# Substitutions in a minibinder against a DUF2726 protein

The binder covered a surface of helices and adjoining loops on a DUF2726 domain-containing protein from Morganellaceae. Leucine, isoleucine and valine side chains lay there among charged and polar ones, with the target's C-terminal tail alongside. The 66-residue minibinder met this surface with two helices and the loop between them.

Target sequence: MSYLKQQFLTEEESKLLVILQENVKGNYHVFCKVRLSEFLYSSQKMGSSEFFNEFEIVNTITLPFAIYDTLENHLVAVVSFKKTIEKANLLENQDIKVIHLTMLKDALTNSELSNVYSDSF

Starting binder: MSLEERARMLRELGEAARYFVARAGRVLASKRISPEDRLEIVSDALVEFLDSAAERLRKIARGEPS

Backbone model:
């Protein structure tokens, strides 16, 4: 078998990652391109067809930027860039903020980020 | 709009300005972003912020709801 390397982040995604990491609260860490299945699982009976179908849904959704609280050990927010996240309501139903940005400057001006950003210089 | 409401809107704008300065300052100080990119990102954001701030200030001065 033979494999080739591919670029993980675009240039703009790499810049956004740095901006987010520089600004989030001290206990928060930003993870890129993590599957929704890392955070949500089906409430259906384990082993049922419904359980597998619901797992497949969350396992095909990738979170572009996941903001995680490593002290309290939970997902706080998700940030999408240019492309919206499919089924964002699944996160919002769990009180996880979904923040959509279209330009790098939005990381400086978007008011929803104030909940996850540090207040101090 | 009442004077109390105008004062609240002005305080909220001041809070927004403080957040912008902190965010922009972190980008400008970042060693992981090229100087050219720092200037581009911050200047684009500053123009947007100043345009928004000017509009909010005009509404406060005129007594218009935001």
């Amino acid at each position: 078998m033979s494999y080739l390397k591919q670029q993980f982040l675009t240039e703009e995604e790499s810049k956004l990652l740095v901006i987010l990491q520089e600004n989030v609260k001290g206990n928060y860490h930003v993870f890129c391109k993590v599957r929704l299945s890392e955070f949500l699982y089906s409430s259906q009976k384990m082993g049922s067809s419904e359980f597998f179908n619901e797992f497949e849904i969350v396992n095909t959704i990738t979170l572009p930027f996941a903001i995680y609280d490593t002290l309290e050990n939970h997902l706080v927010a998700v940030v999408s860039f240019k492309k919206t996240i499919e089924k964002a309501n699944l996160l919002e139903n769990q009180d996880i903020k979904v923040i959509h940005l279209t330009m790098l400057k939005d990381a400086l001006t978007n008011s929803e980020l104030s909940n996850v950003y540090s207040d101090s210089f | 709009m009442s004077l109390e409401e105008r004062a609240r809107m002005l305080r909220e704008l001041g809070e927004a300005a403080r957040y912008f300065v902190a965010r922009a300052g972190r980008v400008l100080a970042s060693k992981r972003i090229s100087p050219e990119d720092r200037l581009e990102i911050v200047s684009d954001a500053l123009v947007e912020f100043l345009d928004s701030a000017a509009e909010r200030l005009r509404k406060i001065a005129r007594g218009e709801p935001s």

All structures and binding effects described here were computed, and only experiments could confirm them.

## Round 1: Ala45Leu

The short version for Ala45Leu: likely worse binding. On the binder's second helix, Ala45 had rested against target Lys105 and Leu108. The variant could not be placed reliably, so its contacts offered no explanation, and the starting design was kept.

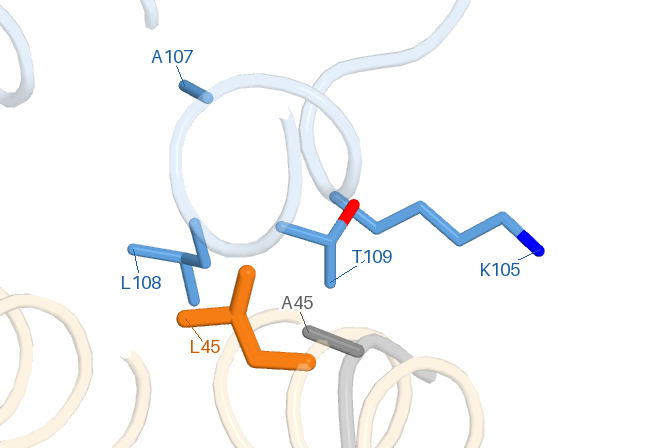
Ala45Leu laid onto the earlier pose, with the old side chain gray, the new one orange, and target Lys105, Ala107, Leu108 and Thr109 blue. The close-ups each come from a single predicted structure, whose polar contacts are dashed; only those that persist from model to model count as bonds in the text.

## Round 2: Tyr19Arg

Predicted binding with Tyr19Arg improved greatly. On the binder's first helix, Tyr19 had leaned against target Asp119. Arginine kept that contact and added a hydrogen bond to target Ser114, while binder Arg23 gained a salt bridge to Asp119. A long, positively charged hydrogen-bond donor plausibly suited this polar, acidic region. The substitution was carried forward.

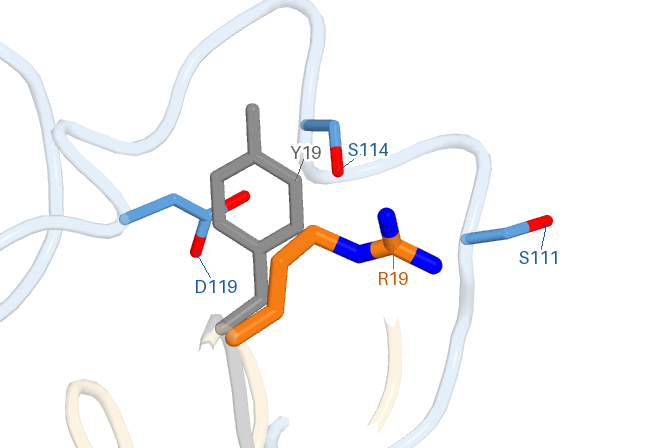
Tyr19Arg with target Ser111, Ser114 and Asp119.

## Round 3: Ala45Trp

Ala45Trp made predicted binding weaker and was dropped. Tryptophan retained alanine's contacts with target Lys105 and Leu108 and also reached Ile19 and Leu104, but binder Arg19 traded target Ser114 and Asp119 for Thr109 and Ser111. Since leucine had also fared worse, this position probably had little room for bulk, however hydrophobic its surroundings.

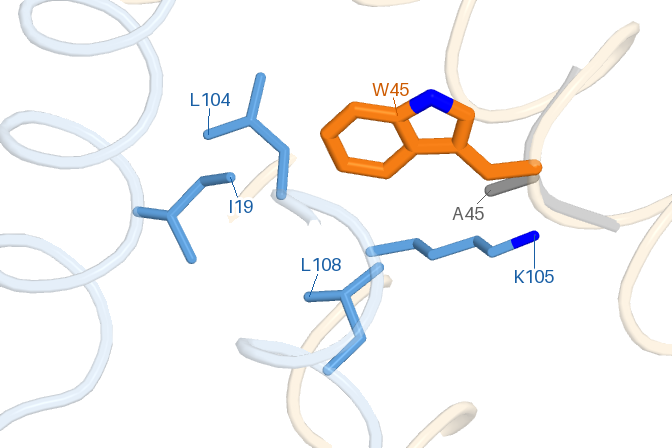
Ala45Trp with target Ile19, Leu104, Lys105 and Leu108, the old binder laid onto the new pose.

## Round 4: Phe20Val

Phe20Val was introduced on the first helix, and the computed outcome was essentially no change. Phenylalanine had lain against target Leu108 and Thr109, which the smaller valine only grazed. The ring's contacts therefore seemed dispensable, although the best design so far kept Phe20.

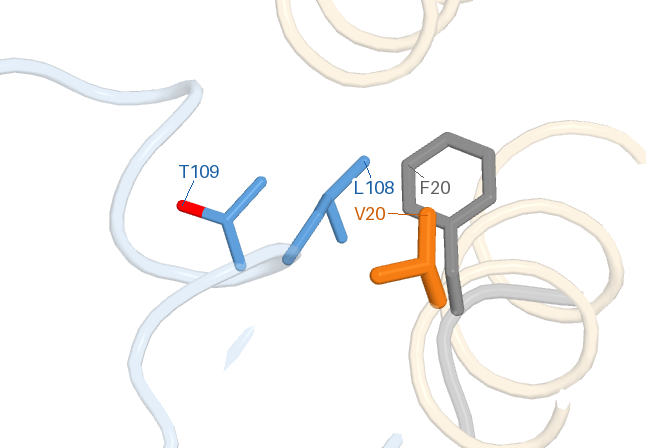
Phe20Val beside target Leu108 and Thr109.

## Round 5: Ala22Glu

Versus the best design so far, the Ala22Glu variant was predicted to be the stronger binder. On the first helix, alanine had touched target Asp119 and Ser120. Glutamate hydrogen-bonded to the backbone and side chain of Ser120, despite approaching the like charge of Asp119. Binder Arg19 also moved from target Ser114 and Asp119 to Thr109 and Ser111, so the gain could have come from the new bonds or from this rearrangement. Ala22Glu was carried forward with Tyr19Arg.

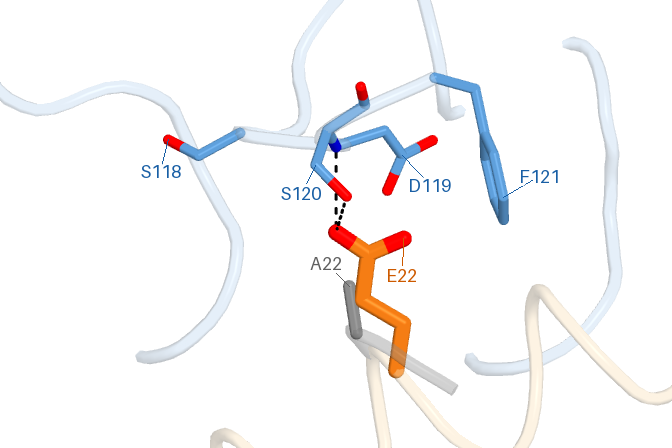
Ala22Glu with target Ser118, Asp119, Ser120 and Phe121.

## Round 6: Arg23Asn

What Arg23Asn did to modelled binding was reduce it sharply. From the first helix, Arg23 had formed a salt bridge with target Asp119 and hydrogen bonds to Ser114 and the Asn110 backbone. The shorter, neutral asparagine merely touched target Asn23 and Tyr117, and the binder shifted. Arginine's reach and charge probably both mattered, and it was retained.

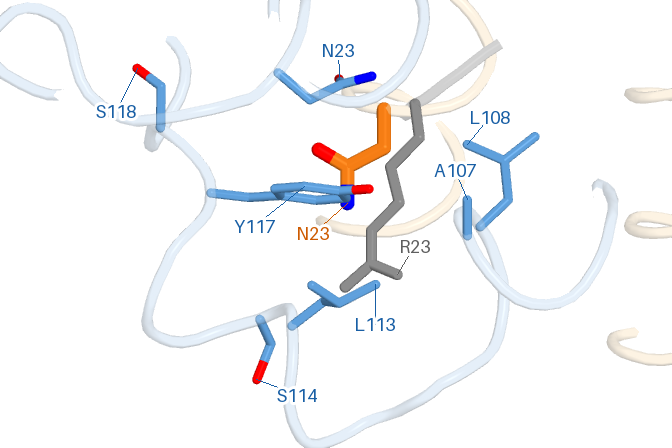
Arg23Asn among target residues including Asn23, Leu108, Ser114 and Tyr117.

## Round 7: Glu48Trp

In short, Glu48Trp was expected to bind far worse. On the second helix, Glu48 had hydrogen-bonded to the backbone of target Leu104 and Lys105. These residues began a helix, where exposed backbone NH groups typically welcome a carboxylate. Tryptophan touched target Met103 and Lys105 but could not accept those bonds, which probably contributed to the decline. Binder Ala45, Phe49 and Ser52 also lost contacts nearby, and Glu48 stayed.

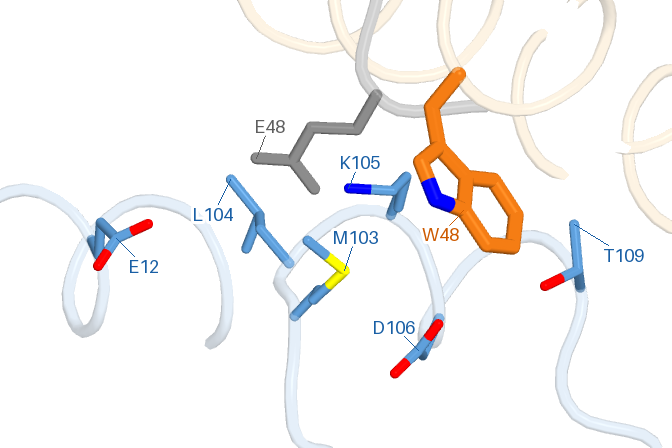
Glu48Trp with target residues including Glu12, Met103, Leu104 and Lys105.

## Round 8: Arg26Thr

Computed binding with Arg26Thr worsened greatly. Arg26 had stretched from the first helix to hydrogen-bond with the backbone of target Ser118. Threonine touched only target Glu22 and Asn23, and the binder settled differently. It seemed too short to hold the target's tail, and the substitution was discarded.

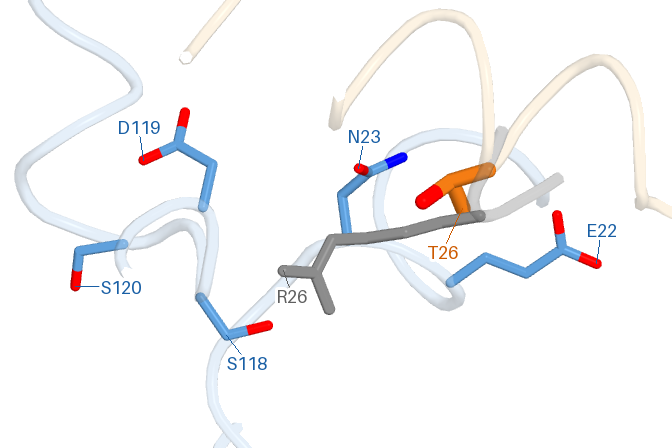
Arg26Thr with target Glu22, Asn23, Ser118, Asp119 and Ser120.

## Round 9: Glu48Phe

Glu48Phe made predicted binding weaker and was not kept. The ring touched only target Lys105, giving up glutamate's backbone hydrogen bonds and its contacts with Met103 and Leu104. Together with the tryptophan result, this suggested that aromatic surface could not replace a well-placed hydrogen-bond acceptor.

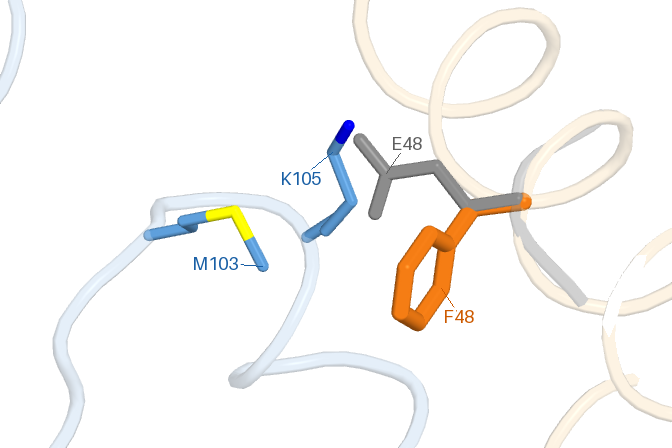
Glu48Phe with target Met103 and Lys105, the old binder laid onto the new pose.

## Round 10: Asp37Arg

Asp37Arg was introduced on the second helix, and the predicted outcome was an improvement. Aspartate had paired with target Lys15 in the starting design but by now had no consistent partner. Arginine formed a salt bridge with target Glu11 and a hydrogen bond to Ser14, while lying against the similarly charged Lys15. Either these bonds or the removal of a negative charge near Glu11 could have helped. Asp37Arg joined the best design so far.

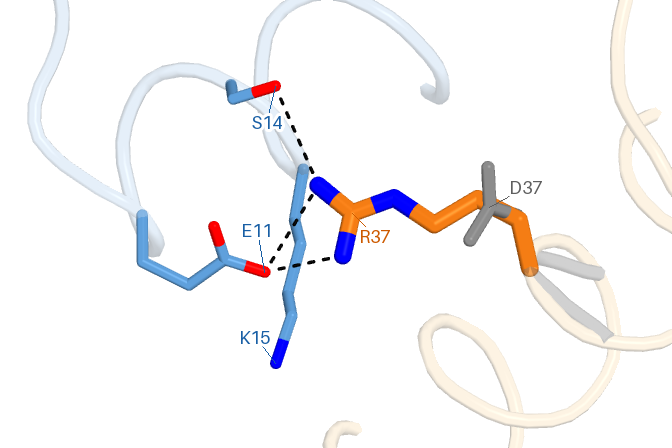
Asp37Arg with target Glu11, Ser14 and Lys15.

## Round 11: Glu22Lys

Versus the best design so far, the Glu22Lys variant was predicted to bind about equally well. Lysine touched target Asp119 but lost glutamate's hydrogen bonds to Ser120 and its contact with Phe121. Reversing the charge produced no salt bridge, and charge here seemed to matter little. The binder kept Glu22.

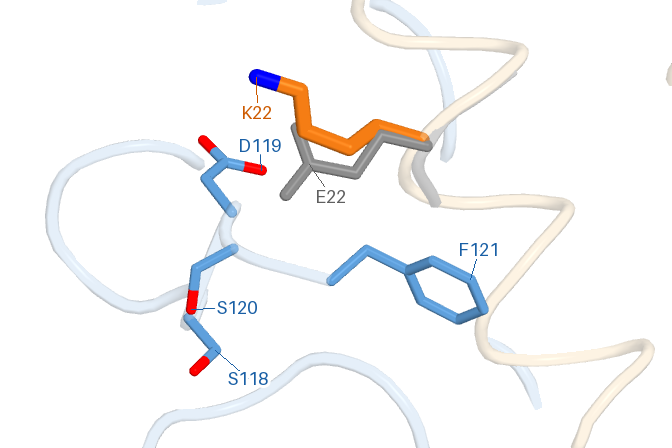
Glu22Lys beside target Ser118, Asp119, Ser120 and Phe121.

## Round 12: Glu22Ala

What Glu22Ala did to computed binding was essentially nothing. Alanine touched only target Phe121, with no bonds to Ser120. This reversal of round 5 did not undo the earlier gain, a difference the contacts did not explain. The Ser120 bonds appeared unnecessary, at least in a binder carrying Arg37, though glutamate remained in place.

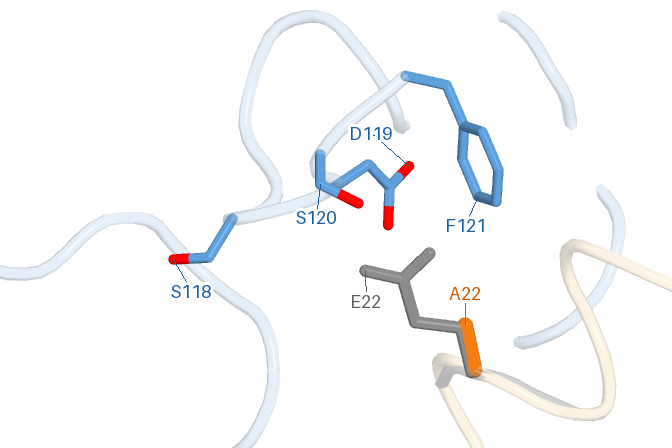
Glu22Ala with target Ser118, Asp119, Ser120 and Phe121.

## Round 13: Arg18Gly

The short version for Arg18Gly: likely no change in binding. On the first helix, Arg18 had rested against target Phe121, which glycine scarcely reached. Binder Glu22 also lost touch with Phe121, suggesting that this terminal residue contributed little. Arg18 was retained.

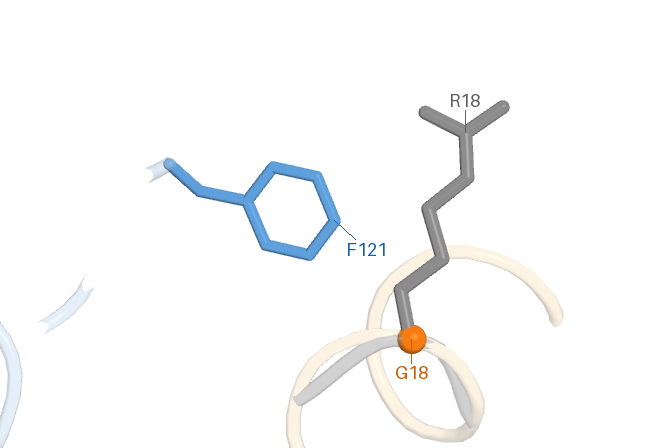
Arg18Gly beside target Phe121.

## Round 14: Glu22Ile

Predicted binding with Glu22Ile held steady. Isoleucine lay against target Asp119, Ser120 and Phe121 as glutamate had, but without the hydrogen bonds. Acidic, basic, small and hydrophobic side chains had now fared alike in this background, pointing to a tolerant position. The substitution was not adopted.

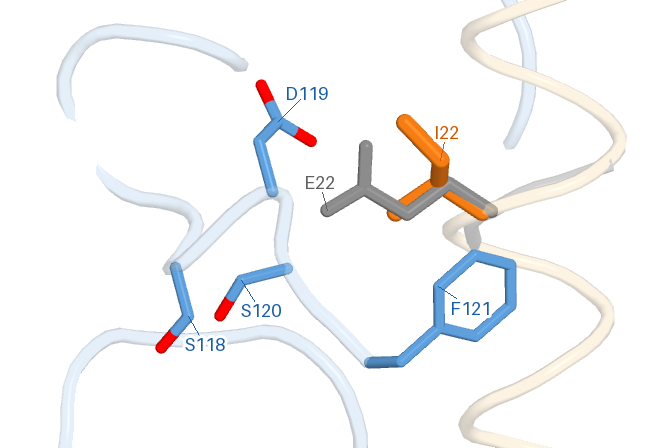
Glu22Ile alongside target Ser118, Asp119, Ser120 and Phe121.

## Round 15: Ala7Glu

Ala7Glu made no appreciable difference to modelled binding. Neither side chain, early in the first helix, made lasting contact with the target, so the added charge presumably had little to act on. Ala7 stayed.

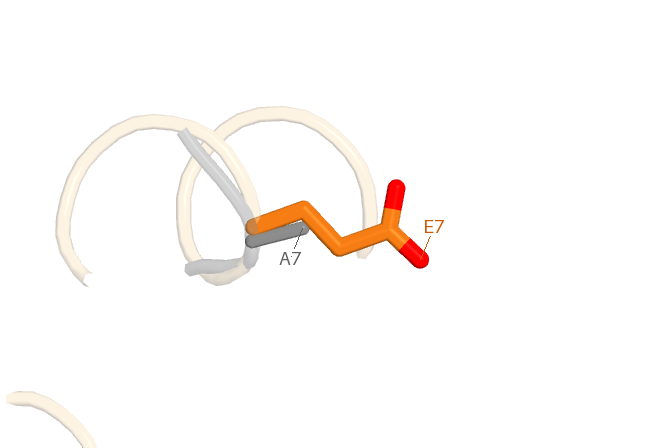
Ala7Glu, with no target residue close enough to be drawn.

## Round 16: Arg37Leu

Arg37Leu was introduced, and computed binding came out about the same. Leucine lost arginine's bonds to target Glu11 and Ser14 and found no regular partner, though it also removed a positive charge beside Lys15. The gain in round 10 may therefore have owed more to losing aspartate than to arginine's new bonds. Arg37 was kept.

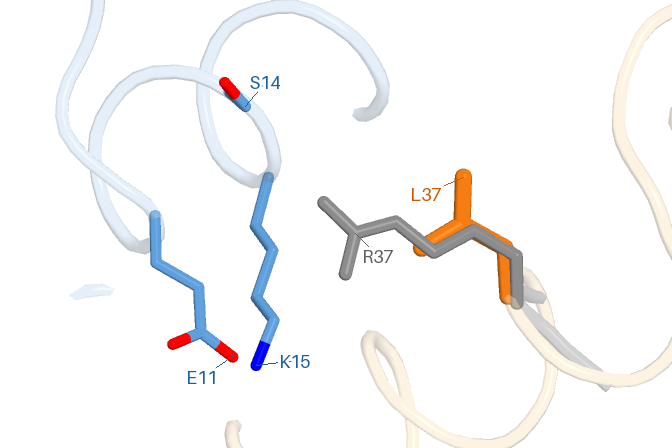
Arg37Leu with target Glu11, Ser14 and Lys15.

## The design with Tyr19Arg, Ala22Glu and Asp37Arg

The best design overall carried Tyr19Arg, Ala22Glu and Asp37Arg. It was predicted to bind far better than the starting design, and its interface was modelled with confidence.

Final binder: MSLEERARMLRELGEAARRFVERAGRVLASKRISPERRLEIVSDALVEFLDSAAERLRKIARGEPS

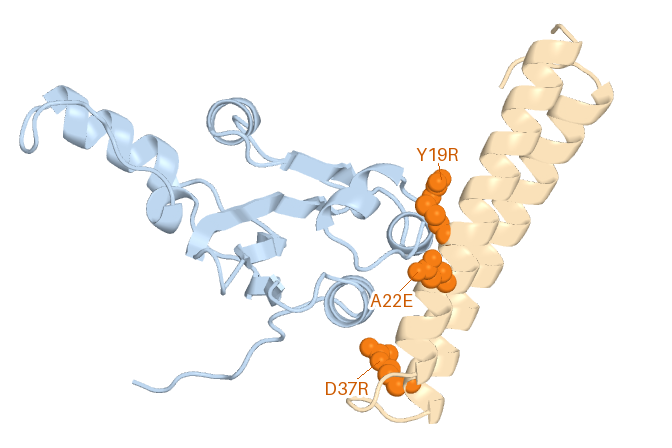
The whole final complex, with the target pale blue, the binder pale orange, and the side chains from Tyr19Arg, Ala22Glu and Asp37Arg as orange spheres.

## What this target wanted from a binder

The predictions favored long, charged side chains that could hydrogen-bond to the target's backbone. Binder Arg23 and Arg26 reached target Asn110 and Ser118, with Arg23 also pairing with Asp119, while binder Glu48 met target Leu104 and Lys105. Arginine at binder position 19 brought the largest predicted gain and ended up bonded to the backbone of target Thr109.

They also favored a small residue at binder position 45, and arginine or leucine over aspartate at 37. Binder Val27, Ile33 and Ile41 covered target Val18 and Ile19, but their importance went untested. Binder positions 7, 18 and 20 tolerated the substitutions tried, as did 22 in the final background.

The changes to avoid, by these predictions, were shortening binder Arg23 or Arg26 to a neutral residue, replacing Glu48 with an aromatic ring, and adding bulk at Ala45.